The starting design is a nanobody that sits against a KTSC domain-containing protein from Alphaproteobacteria, with its long, acidic CDR3 spread over a surface rich in arginines and aromatic residues.

Target sequence: MPSTAIADLSYDPRQRCLTVTFITGRVYQYAEVPPDVAGAFATASSKGAFFNRDIRDRYAFREITPARQTVRRHTAPGRRTASRQ

Starting nanobody: EVQLLESGGGEVQPGGSLRLSCAASGFTFSSYLMSWYRQAPGKQREWVSYIDESGSTKYAESVKGRFTISRDNAKNTLYLQMSSLRAEDTAVYYCAKRQGDDDDEDVDEDDRVWGQGTLVTVKP

Computed backbone of the complex, before any changes:
């Protein structure tokens, strides 16, 4: 299993909206996430474990993945988002 | 293995109440956050509420103040007390447990164990 399942995080503190991009290319928005939770997530040593413990099933969410997600691709070390996977 | 069996659904009039139950087996119930979701016809399944291992709870805004989640760890049972029901609460209700442990690095929002669901119909 990959040691990191989450490719990107972004947080809007005004709307308290957390956006999570997974290495699969799927993108979810989580509503009403407190800023201190979002900050702890950003600095967590294991973002996957933090997600499972402190985000998953705890907030309303919606999937916003763009239609026709790009296929995961081979990737060399150091490439941005392995877009195949 | 892991099984979740919802019950308690039925038809009610607007303003009515129902209590849903979810019997759990195949895992250490008291060690997991448990949650309720619902799915109305033609809509995506949506999160309703959780109760964690310590008994802490949270609710979707659409149900806050009307629904109460609870658990009985001795009976391995999750509950959802619904009151002041409205037509928009009509849905199949599911209890859910995520797969894997909290420290698992493999995450997927689709990776849950679901029950078969119980239908709640609020008559217009």

Numbering is sequential along each chain and follows no antibody scheme. Binder Leu33, Tyr37, Trp47, Tyr50 and Lys58 hold the target segment from Asp57 to Phe61. In CDR3, Asp102 pairs with target Arg53, Asp108 and Asp110 pair with target Arg26, and Val107 rests against target Phe22 and Phe51. All structures and binding effects are computed by a model, not measured. Each trial is compared with the reference, the best design up to that point.

## Trial 1

K58Q + D106Y is predicted to strengthen binding greatly, and the variant becomes the reference. In CDR2, Gln58 gives up the lysine's hydrogen bond to the target Arg58 backbone. In CDR3, Tyr106 forms a backbone hydrogen bond to target Asn52, which the aspartate only grazed, and binder Glu105 gains bonds to target Ser3 and Thr4. The CDR3 gains may outweigh the CDR2 loss.

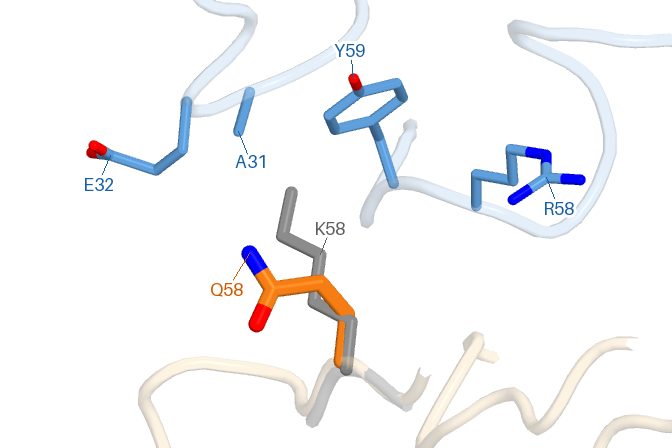
K58Q near target Glu32, Arg58 and Tyr59, with the old side chain gray, the new one orange and target residues blue. Dashes in these pictures mark polar contacts in a single prediction; the text follows the consensus of the predictions, so the two can differ.

## Trial 2

For Q58K + Q99E + G100Y, the predicted effect is strongly negative. Binder Lys58 recovers its hydrogen bond, but Glu99 scarcely reaches the target and Tyr100, like the glycine, finds no lasting partner. The pose shifts, and target Arg58 loses polar contacts with binder Tyr50 and Asp52.

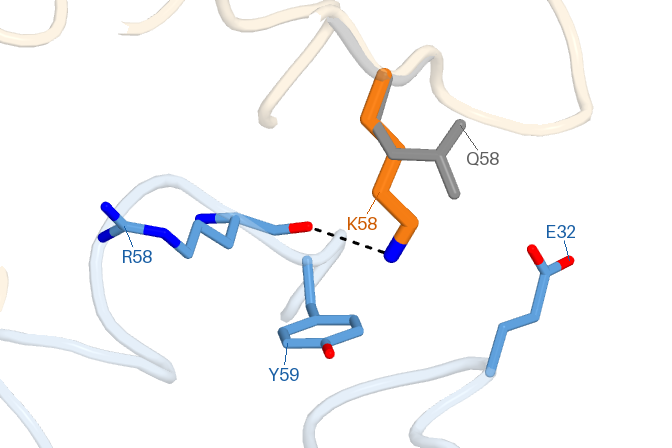
Q58K near target Glu32, Arg58 and Tyr59, with the old binder overlaid on the new pose.

## Trial 3

Q58K + R98Q + D101Y is predicted to stabilize the complex and is carried forward. Binder Arg98 lay close to target Arg56; the neutral Gln98 instead hydrogen-bonds to the backbone of target Arg53, plausibly easing repulsion. Tyr101 lies against that same helical arginine, whereas Asp101 only brushed target Asn52. Binder Lys58 regains its bond, and the pose shifts, so credit cannot go to any one replacement.

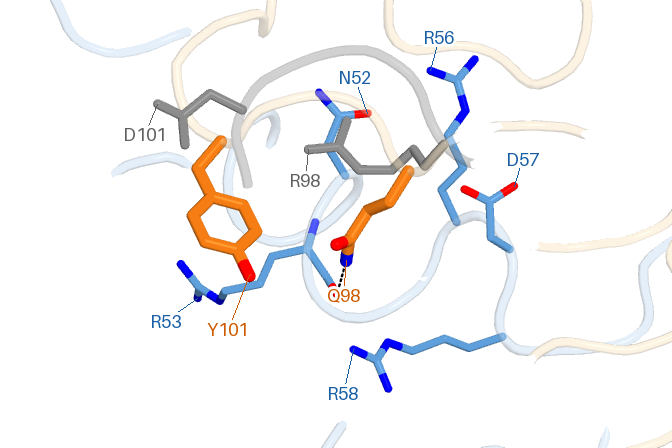
R98Q + D101Y near target Asn52, Arg53 and Arg56.

## Trial 4

Y106A + D110Y is predicted to weaken binding. Ala106 settles against target Ile6, Phe22 and Phe51, where the tyrosine made little contact. Tyr110 leans on target Tyr28 but forfeits the aspartate's salt bridge to target Arg26, which may cost more than the new packing returns.

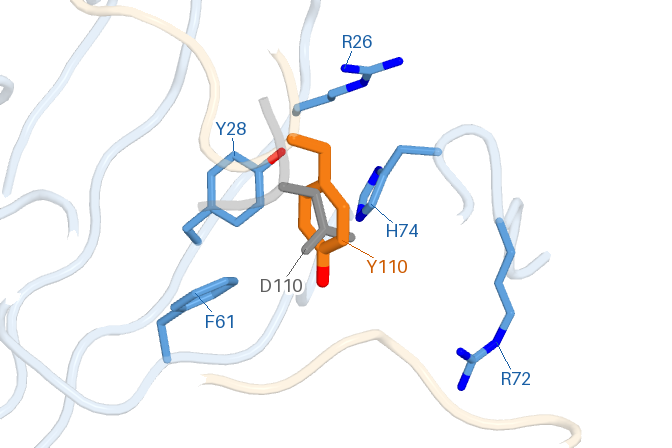
D110Y near target Arg26, Tyr28 and Phe61.

## Trial 5

Y106G + D108S is predicted to be highly deleterious, and the binder cannot be placed reliably. In the reference, Asp108 lies against target Phe22 and Tyr28, while Tyr106 only skims target Asn52. Smaller side chains may remove packing and make CDR3 too flexible.

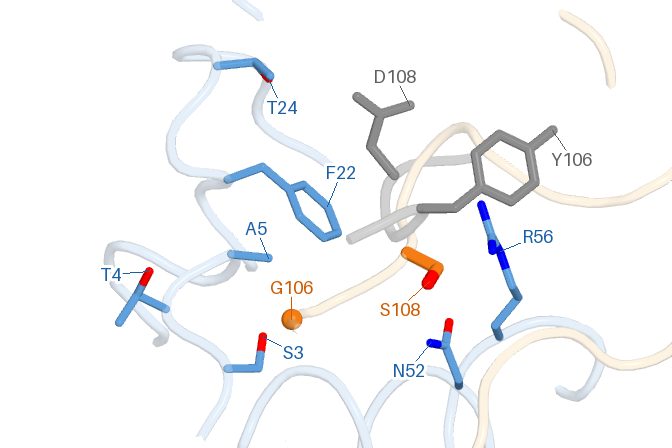
Y106G + D108S overlaid on the reference pose, near target Phe22, Asn52 and Arg56.

## Trial 6

The predicted effect of Q98N + Q99N + D104Y is sharply negative, with no dependable pose. The glutamines hydrogen-bonded to the target's Arg53 backbone and Arg56, and asparagine, one methylene shorter, may not reach. Tyr104 also removes a negative charge near a basic surface.

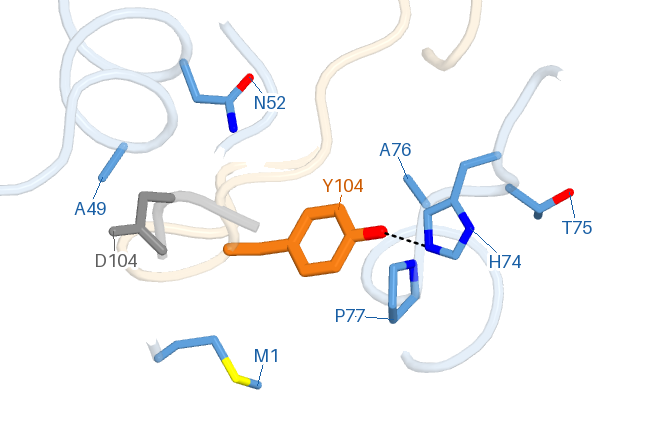
D104Y near target Ala49 and Asn52.

## Trial 7

Y101D + Y106D, which restores two starting aspartates, is predicted to destabilize the complex severely. The new geometry is uncertain. Losing the ring that lay against target Arg53 may contribute, as may crowding more charge into an already acidic loop.

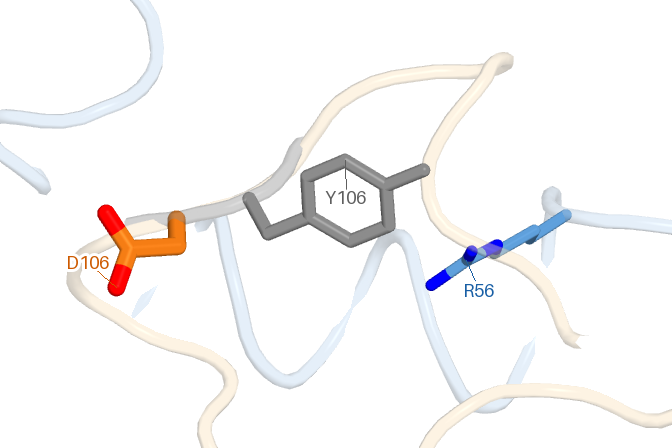
Y106D near target Arg56.

## Trial 8

With L33Y + V107W, binding is predicted to weaken greatly, and no clear arrangement emerges. Leu33 of CDR1 rested on target Arg58, and Val107 of CDR3 on target Phe22. These sites may lack room for large rings.

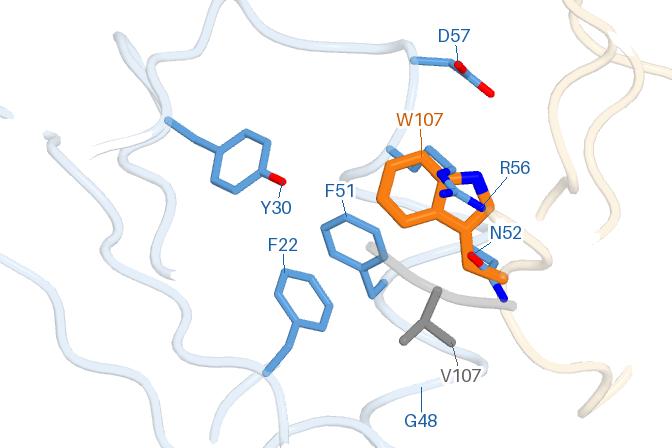
V107W overlaid on the reference pose, near target Phe22, Phe51 and Arg56.

## Trial 9

S35Y + Q98T + Y101D has a strongly negative predicted effect and leaves the pose unresolved. Each original side chain had a target partner: Ser35 bonded to Asp57, Gln98 bonded to the Arg53 backbone, and Tyr101 lay against Arg53. A tyrosine may be too bulky for the serine's place in CDR1.

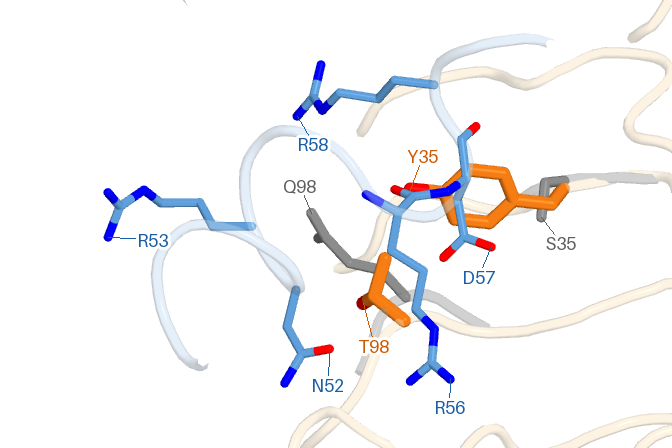
S35Y + Q98T overlaid on the reference pose, near target Arg53 and Asp57.

## Trial 10

D108I + R112H is predicted to be severely deleterious, yielding no trustworthy structure. Binder Arg112 formed a salt bridge with target Asp57, which a shorter, mostly neutral histidine is unlikely to keep. Ile108 puts a branched, nonpolar side chain where aspartate met target Phe22 and Tyr28.

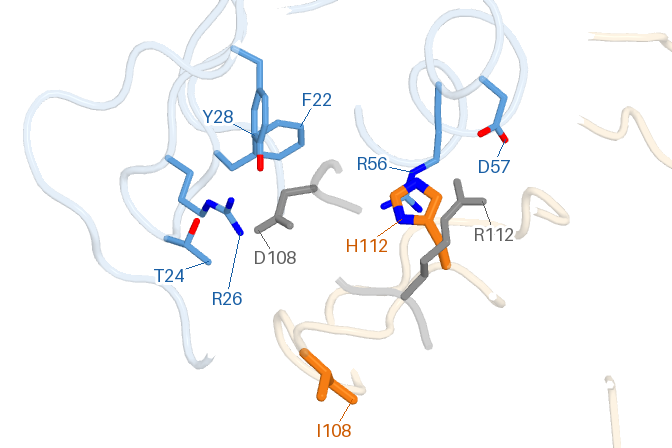
D108I + R112H overlaid on the reference pose, near target Phe22, Tyr28 and Asp57.

## Trial 11

Q99E + G100A is predicted to be beneficial and gives the new reference. Glu99 loses the glutamine's hydrogen bond to target Arg56 but lies against it and Asn52, where a negative charge should be welcome. Ala100 gains a backbone hydrogen bond to target Asn52. As the pose shifts, binder Asp104 bonds to target Ser46, and Tyr106 meets target Ala5 and Phe22. Since Q58K and Q99E both now appear in favorable trials, G100Y is the likeliest liability in trial 2.

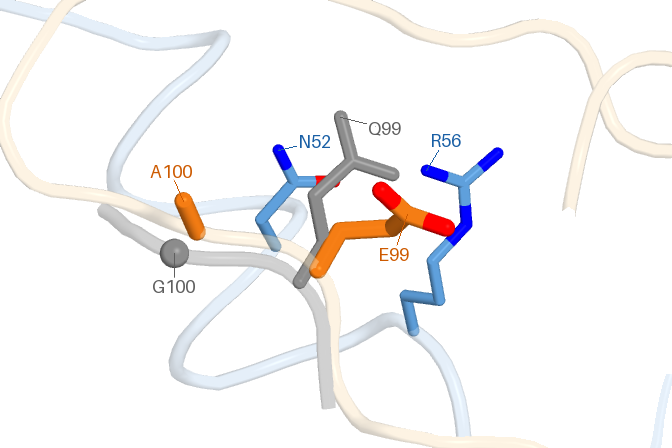
Q99E + G100A near target Asn52 and Arg56.

## Trial 12

Q98R + Y101D + Y106D is predicted to destabilize the complex greatly, and the binder's placement becomes uncertain. The replacements remove the ring of Tyr101 from target Ala49, Asn52 and Arg53, and that of Tyr106 from target Ala5 and Phe22. Arg98 may also renew repulsion with target Arg56.

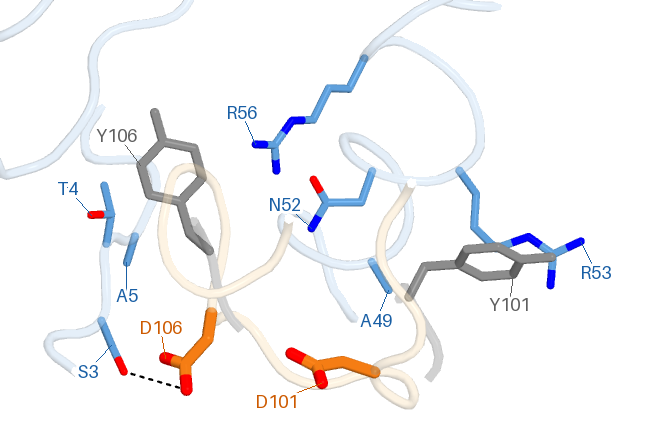
Y101D + Y106D near target Ala5, Ala49, Asn52 and Arg53.

## Trial 13

For D103N + D104N, the predicted effect is strongly negative, without a reliable pose. Asp103 made only glancing contact, but Asp104 hydrogen-bonded to target Thr4, Ser46 and the Gly48 backbone. Asparagine is similar in size, which suggests that the charge or hydrogen-bond acceptors of the carboxylates matter here.

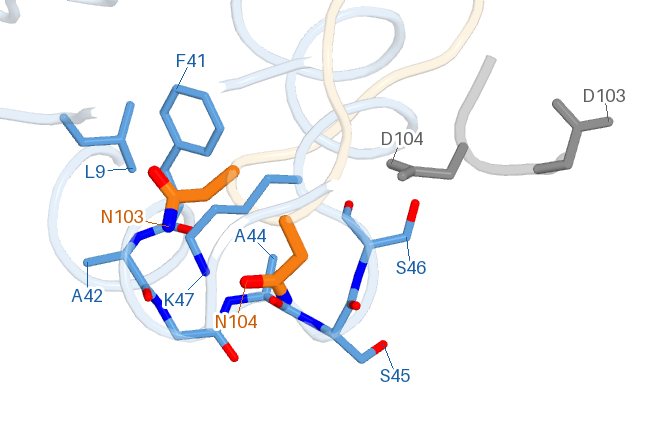
D103N + D104N overlaid on the reference pose, near target Ser45, Ser46 and Lys47.

## Trial 14

K58R + Y106D is predicted to weaken binding markedly. The new CDR2 arginine keeps the lysine's hydrogen bond and adds a salt bridge to target Glu32. Asp106, however, trades packing against target Ala5 and Phe22 for a bond to Ser3. The pose shifts and binder Glu99 and Ala100 lose contacts with target Asn52, so the CDR3 losses appear to dominate.

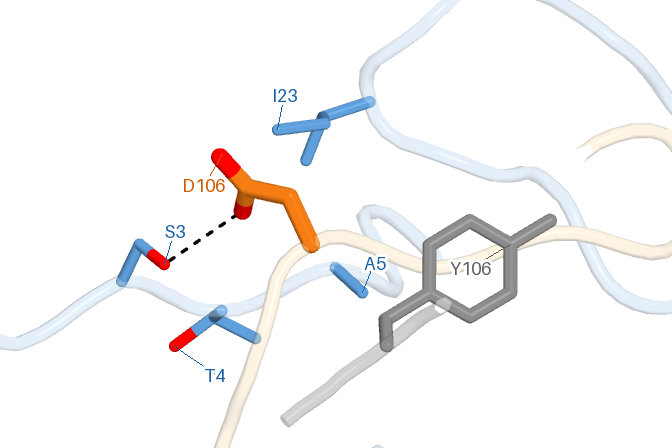
Y106D near target Ser3, Thr4 and Ala5, with the old binder overlaid on the new pose.

## Trial 15

K58S + Y101D + D108I is predicted to be highly deleterious. In a shifted pose, Ser58 loses the bond to the target Arg58 backbone, and Asp101 leaves the helix that the tyrosine covered. Ile108 bonds to target Arg56 through its backbone but cannot replace the salt bridge to target Arg26.

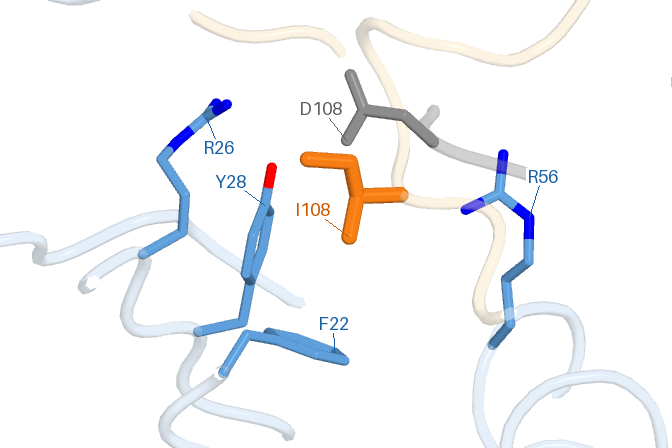
D108I near target Arg26 and Arg56, with the old binder overlaid on the new pose.

## Trial 16

D103T + V107D is predicted to destabilize the complex severely, with no settled pose. Asp103 hardly engaged the target, and Val107 bonded to target Arg56 through its backbone, so the contacts do not readily explain the result.

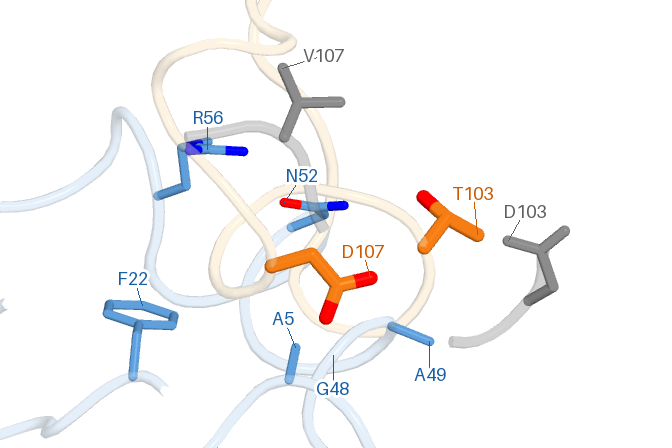
D103T + V107D overlaid on the reference pose, near target Phe22, Gly48 and Arg56.

## Trial 17

The predicted effect of E99R + Y101D + Y106D is negative. Arg99 brings a like charge near target Arg56, and Asp106 loses the tyrosine's hold on target Ala5 and Phe22. In the shifted pose, Asp101 covers less of the helix but forms a salt bridge with target Arg53, perhaps softening the loss.

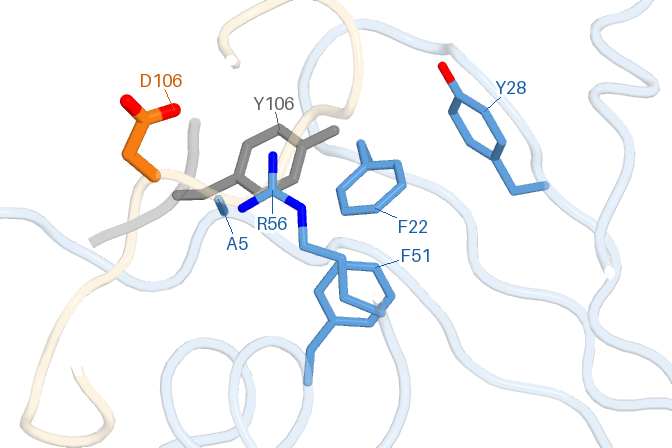
Y106D near target Ala5, Phe22 and Arg56.

## Final design

The best design comes from trial 11 and differs from the start by R98Q + Q99E + G100A + D101Y + D106Y. Together these replacements are predicted to strengthen binding greatly, and the interface is modelled with confidence.

Final nanobody: EVQLLESGGGEVQPGGSLRLSCAASGFTFSSYLMSWYRQAPGKQREWVSYIDESGSTKYAESVKGRFTISRDNAKNTLYLQMSSLRAEDTAVYYCAKQEAYDDDEYVDEDDRVWGQGTLVTVKP

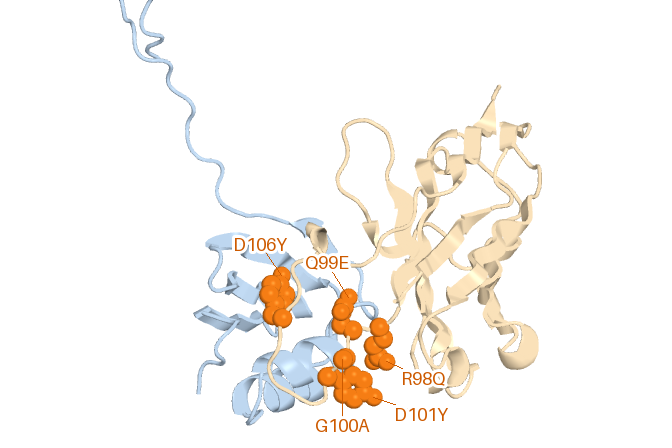
The final complex, with the target pale blue, the binder pale orange and side chains that differ from the start as orange spheres.

## What the target favors

The predictions favor a binder that holds the target's Asp57–Phe61 segment through Leu33, Ser35, Tyr37, Trp47, Tyr50 and Lys58, with binder Arg112 paired to target Asp57. Facing target Asn52, Arg53 and Arg56, they favor a neutral residue at binder position 98, glutamate at 99, a small residue at 100 and tyrosine at 101. A second tyrosine at 106 covers target Ala5 and Phe22. Binder carboxylates appear most useful where they have specific partners: Asp104 with target Thr4 and Ser46, Asp108 and Asp110 with target Arg26, and Glu109 with target Arg56.

The predictions disfavor returning aspartate to binder positions 101 or 106, placing arginine at 98 or 99, removing the paired aspartates, and adding bulky rings at 33, 35, 100 or 107. Because every trial combines replacements, these single-position preferences remain inferences.